# Substitutions in a minibinder against a PAS domain-containing protein

The starting design was an 83-residue helical minibinder that lay against its target, a PAS domain-containing protein, mainly through its first helix. All structures and binding outcomes here were computed, and none has experimental support.

Target sequence: MSQHLDELQEFHWMMDMLQTVDVGIVVLDRNLTVQVWNGFMESHSGLLPSEVRDKSLFSLFPTIKKEWFIKKTRPVFDLKTRAFMTWEQRPYLFKFPNYRPITGSELYMYQNITLSPLTSATGEVNYISMMIYDMTDVAVGKKQLEALQVTMSEAQESKHAL

Starting design: MRELINALVRIFAELFGVSEQVLQQAADWVVKSLPPEPNEEGLAVFDREIAKYEGQAGTEEARQMVRVLRLLRRLMKRRLRNQ

Modelled complex:
């Protein structure tokens, strides 16, 4: 049997394993076109892998600032460095609805994103990975703690003013 | 294709804390040992392979292989239910 058929089977079982993880997985080429789109991304975007494959990330998600994202990804390709986007600095890259009933006051998912180079055997970076971590529970929890701290400080100040 | 497959192996290894070598070993075994369509006999093939690695207790590689094989078995079982 051809090595190509074995590779197809290998690709399919790996994609199956990635479909159920609670982390967004996207692989982009140097033109920032989509090569991998896992189940997390499908569920939250409503876009099937067949609808996004080989398409520009910017045509699929016009809310992403193109020049900023190109600048963010360039060192990952050219210098083989990791890049990181925190929910505290930028709440999300992908404008996904928040599906969590308890946090219904937050309209969109908070995201941490890691960009990593995918170095080939020859040392070239032809692809980068993007891992999207849902930080909504963390962000809500931090906001709730901060609100409690303000309330306690206000109560303390009212006591002293009297 | 091959470069993308290697990328997926690297991503999976990072996510699940298993070596790329264990994942490649599991991939090779799947291609050689399992039918392309899910079936009940395939679940038994997984169980035999899991038992083989559980009998090698004490190596981190065997423990990682058992974790990967159990995940794959769960995925095949889910597919069988959905038929």

On binder helix 1, L4, I5, L8, V9 and F12 covered a hydrophobic helical stretch of the target that included F11, M14, M17 and L18. The binder's I11 and L15 reached the target's strands at I25 and M131, while helices 2 and 4 flanked target W13. Salt bridges joined binder R2, E14 and R79 to target E7, R82 and D16, respectively.

Each step made one substitution in the baseline, the best design up to that point.

## Step 1: E3M

E3M was predicted to destabilize the complex. The glutamate had rested against target S120, N126 and Y127 and hydrogen-bonded to N126, a bond methionine is poorly suited to replace. The variant could not be placed reliably, so that explanation remained tentative.

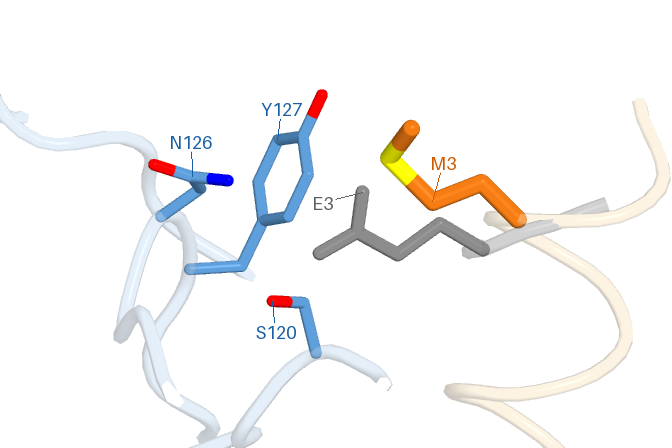
E3M beside target S120, N126 and Y127, with the old side chain gray, the new one orange and target residues blue. Only one of the repeated predictions is pictured each time, with dashes for its possible hydrogen bonds; the text follows the consensus of the predictions, so the two can differ.

## Step 2: L75I

With L75I, predicted affinity stayed near the baseline's. Isoleucine kept leucine's contacts with target D16 and M17 and added T20, while binder E3 lost its packing against target N126. The substitution was not kept.

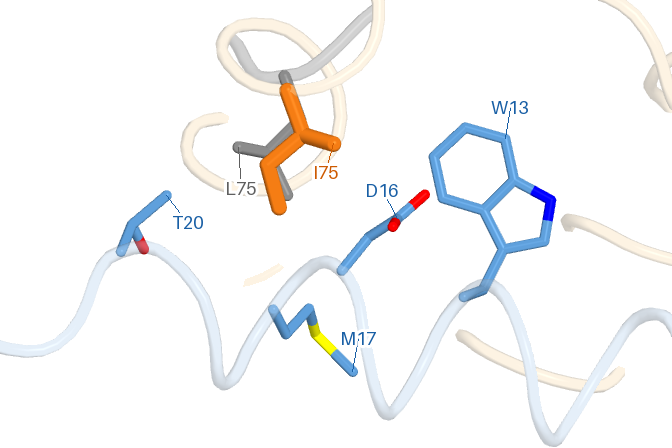
L75I with target W13, D16, M17 and T20.

## Step 3: M1Y

The modelled M1Y variant seemed a weaker binder. Methionine had leaned on target F11. A rigid ring may have fitted there less easily, but no dependable arrangement emerged to show this.

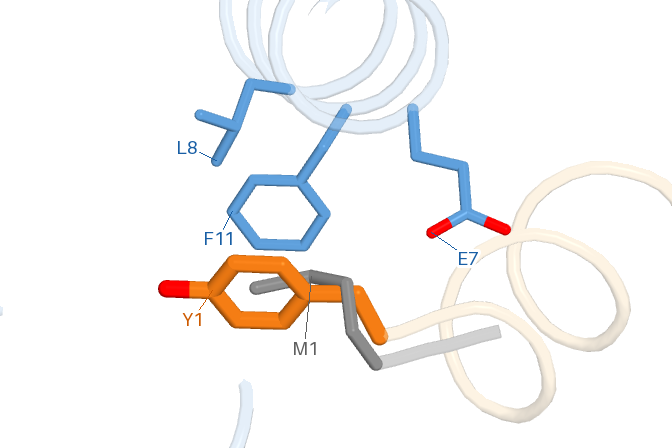
M1Y near target E7, L8 and F11.

## Step 4: L8F

Carrying L8F, the computed complex appeared less stable than the baseline. Leucine had nestled among target F11, M14, M15 and V36. Phenylalanine's placement was uncertain, though its bulk plausibly crowded this hydrophobic site.

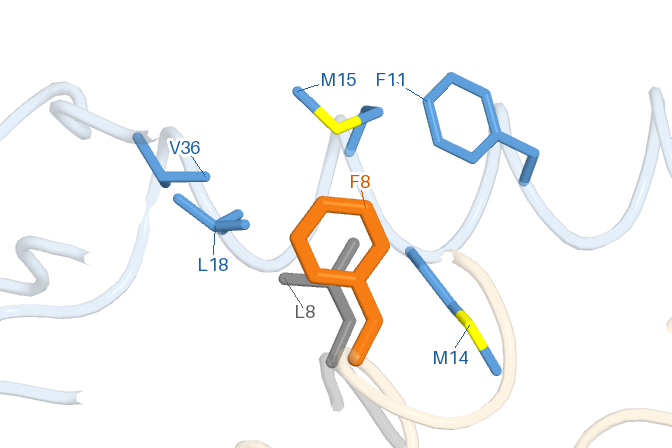
L8F among target F11, M14, M15, L18 and V36.

## Step 5: R10Q

When R10Q was introduced, the predicted complex was tighter. Glutamine preserved arginine's hydrogen bond to the backbone of target T119 and also lay against L118. The shorter, neutral side chain may have fitted this loop more closely. Nearby, binder E14 gained a hydrogen bond to target S116, although binder E3 lost its bond to target N126. R10Q entered the baseline.

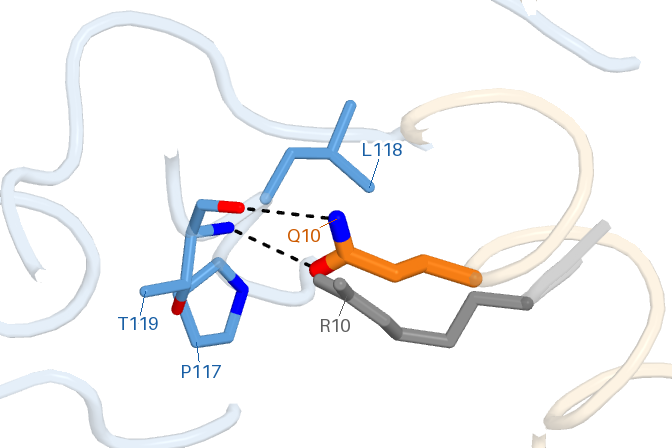
R10Q beside target P117, L118 and T119.

## Step 6: L75I with Q10 in place

After L75I in this background, expected affinity held. Either side chain touched only target M17, and small shifts elsewhere brought no clear advantage. Leucine stayed.

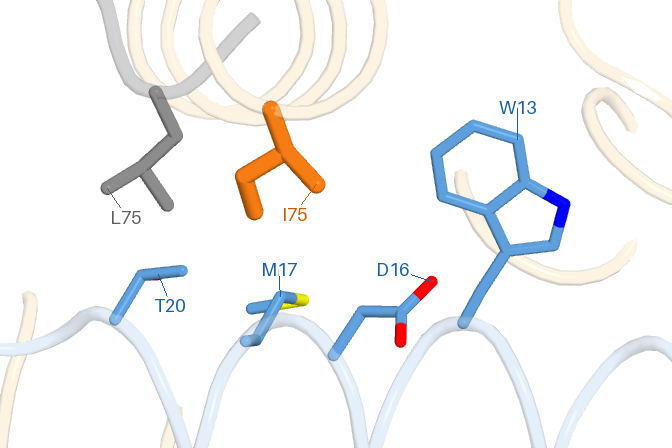
L75I near target W13, D16, M17 and T20.

## Step 7: E14D

E14D left the modelled complex about as stable as before. Aspartate retained the salt bridge to target R82 and the contact with M131 but lost the hydrogen bond to S116, suggesting that charge mattered more than reach. The baseline kept glutamate.

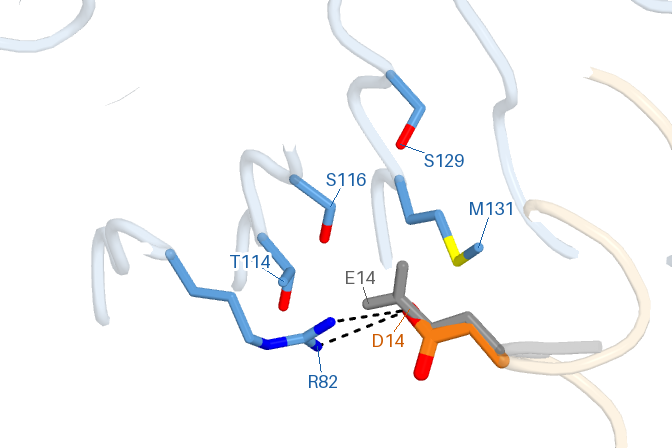
E14D with target R82, S116 and M131.

## Step 8: R2H

Predicted affinity was essentially retained with R2H. Arginine had formed a salt bridge with target E7, whereas histidine found no lasting contact, so that ion pair apparently contributed little. The substitution was not carried forward.

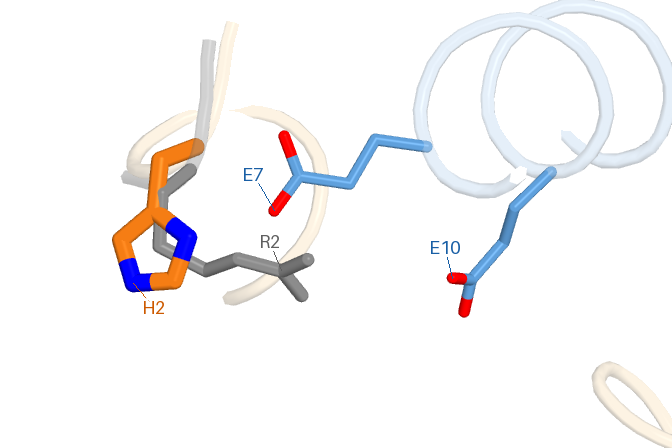
R2H near target E7 and E10.

## Step 9: Q10M

Modelled with the target, the Q10M variant seemed to bind more weakly. Methionine still met target L118 but had no amide to bond with the T119 backbone. Hydrophobic contact alone appeared insufficient here.

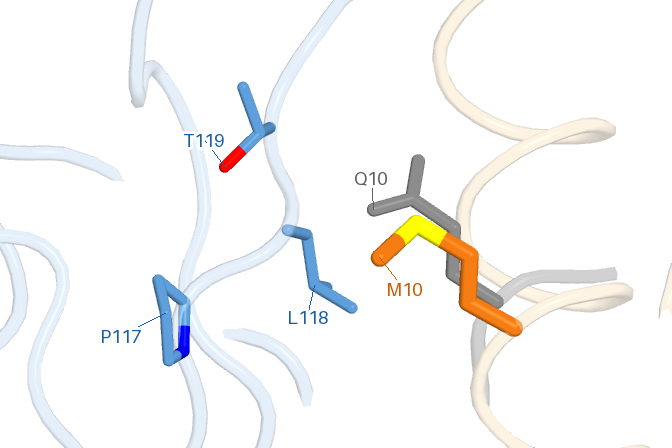
Q10M beside target P117, L118 and T119.

## Step 10: Q10T

With Q10T, the predicted complex looked less stable than the baseline. Threonine also kept target L118 and lost the T119 bond, probably because its hydroxyl could not reach. Of the four residues tried here, only glutamine made both interactions, and it was retained.

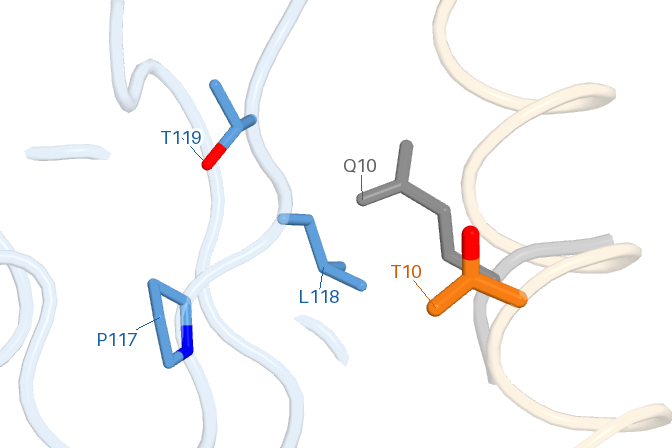
Q10T beside target P117, L118 and T119.

## Step 11: F12W

Introducing F12W weakened the computed complex. Tryptophan kept the contacts with target M14, M17 and L18 and even added a hydrogen bond to the M14 backbone. The contacts did not explain the result, though the larger ring may have been hard to accommodate.

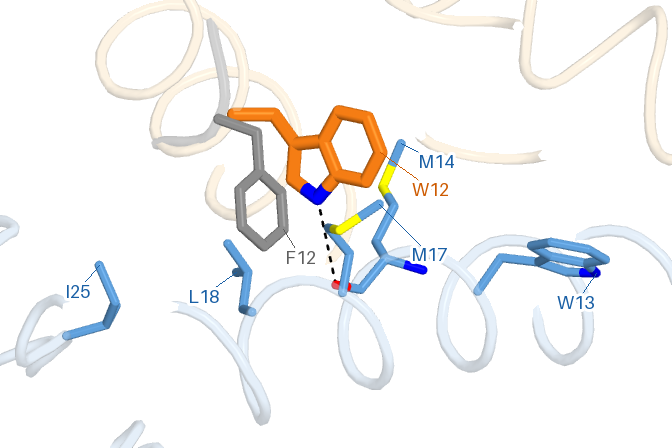
F12W among target M14, M17, L18 and I25.

## Step 12: I11D

As a result of I11D, predicted affinity fell sharply. Isoleucine had covered target I25, L118, S129 and M131, and the variant had no reliable bound arrangement. Burying a charge against this largely nonpolar surface would likely carry a heavy cost in lost hydration.

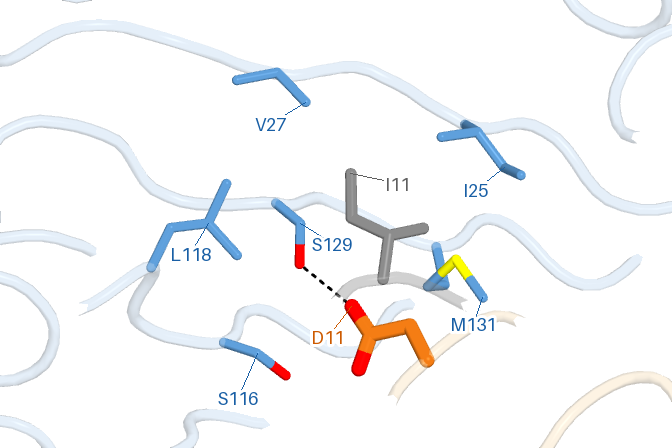
I11D facing target I25, L118, S129 and M131.

## Step 13: L15Q

L15Q destabilized the modelled complex. Leucine had spanned target V21, V23, M131 and Y133, whereas glutamine reached only V21. A polar amide was presumably a poor match for this hydrophobic patch.

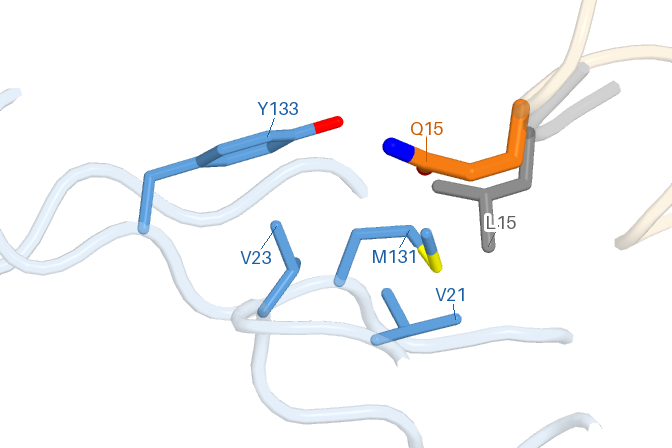
L15Q with target V21, V23, M131 and Y133.

## Step 14: L15F

With L15F, expected affinity dropped below the baseline's. Phenylalanine kept target V21, V23 and M131 but lost Y133, and binder I11 and E14 both lost touch with target M131. Together with L15Q, this suggested that the site needed leucine's shape as well as its hydrophobicity.

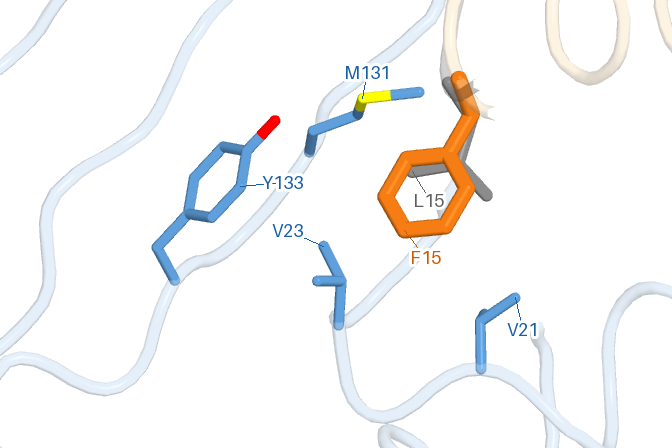
L15F with target V21, V23, M131 and Y133.

## Step 15: A27V

The A27V variant was modelled as a seemingly stronger binder. Alanine had touched target E10 and W13, while valine touched E10 and M14. Its extra methyl groups may have filled space against the target helix. Binder F12 also gained target I25, and binder L75 gained target W13 and D16. A27V joined R10Q in the baseline.

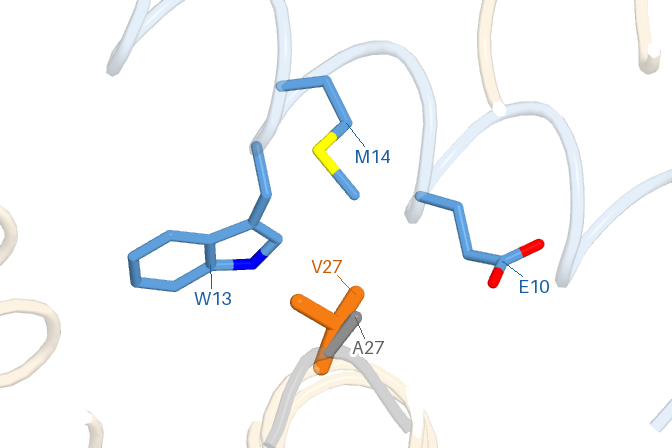
A27V against target E10, W13 and M14.

## Step 16: L75I with Q10 and V27 in place

Carrying L75I, the predicted complex now appeared more stable than the baseline. Both side chains met target W13, D16, M17 and T20, so their direct contacts did not explain the gain. Elsewhere on helix 4, L71 picked up target M17 and R79 picked up target W13. As L75I had twice been neutral, its benefit probably depended on V27. It was carried forward.

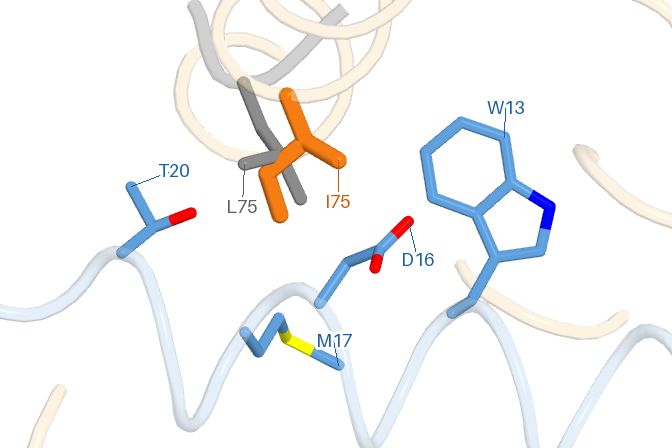
L75I against target W13, D16, M17 and T20.

## Step 17: V31L

Once V31L was introduced, the modelled complex was weaker. Leucine kept target Q9 and E10 but lost valine's contact with D6. The compact, β-branched valine may have sat better against this helix, and it stayed.

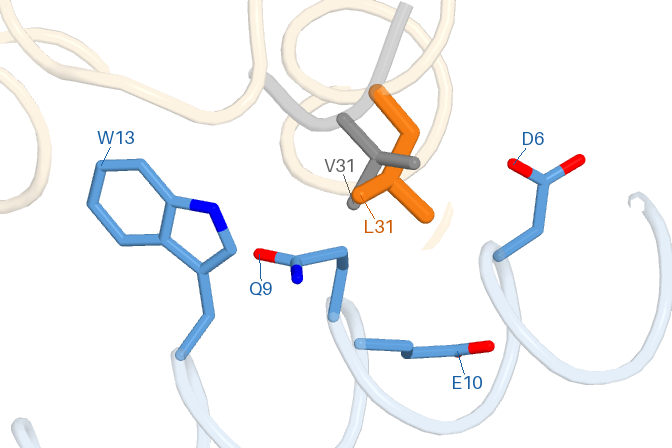
V31L near target D6, Q9, E10 and W13.

## Step 18: F12I

F12I increased predicted affinity. Isoleucine kept target M14, M17 and L18 while giving up I25, and binder E3 regained its hydrogen bond to target N126. Given the decline with tryptophan, a smaller hydrophobic residue may have let helix 1 settle more comfortably. The substitution was kept.

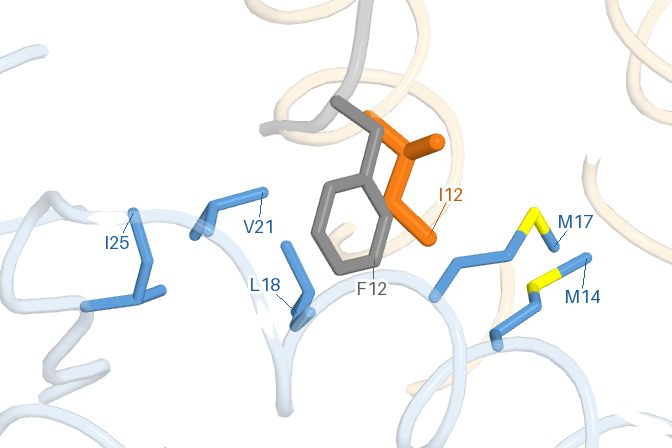
F12I among target M14, M17, L18 and I25.

## The design with R10Q, F12I, A27V and L75I

The best design overall carried these four substitutions. Its interface was modelled with confidence, and its predicted binding was far better than that of the start.

Final design: MRELINALVQIIAELFGVSEQVLQQAVDWVVKSLPPEPNEEGLAVFDREIAKYEGQAGTEEARQMVRVLRLLRRIMKRRLRNQ

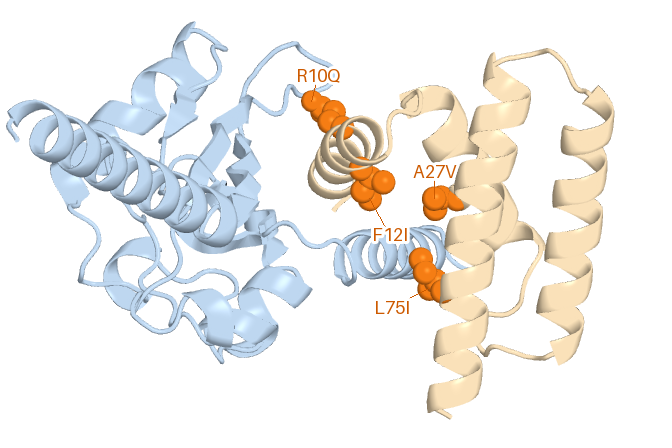
The whole final complex, with the target pale blue, the binder pale orange and the side chains that differ from the start as orange spheres.

## What this target wants from a binder

The predictions favored a hydrophobic face on helix 1, built from medium-sized aliphatic side chains. Binder L8 and I12 sat around target M14, while binder I11 and L15 covered the strands. Aromatic rings fared worse at binder positions 1, 8, 12 and 15, as did a polar amide at 15. A negative charge at 11 was the clearest thing to avoid.

Along the target's loops, the models preferred polar side chains able to reach a hydrogen-bond partner: glutamine at binder position 10 for the target's T119 backbone and, more tentatively, glutamate at 3 for target N126. Either acid at position 14 paired with target R82, and the salt bridge from position 2 seemed dispensable.

On the binder's supporting helices, the predictions favored β-branched residues: valine over alanine at 27, valine over leucine at 31, and isoleucine over leucine at 75, the last only once V27 was in place.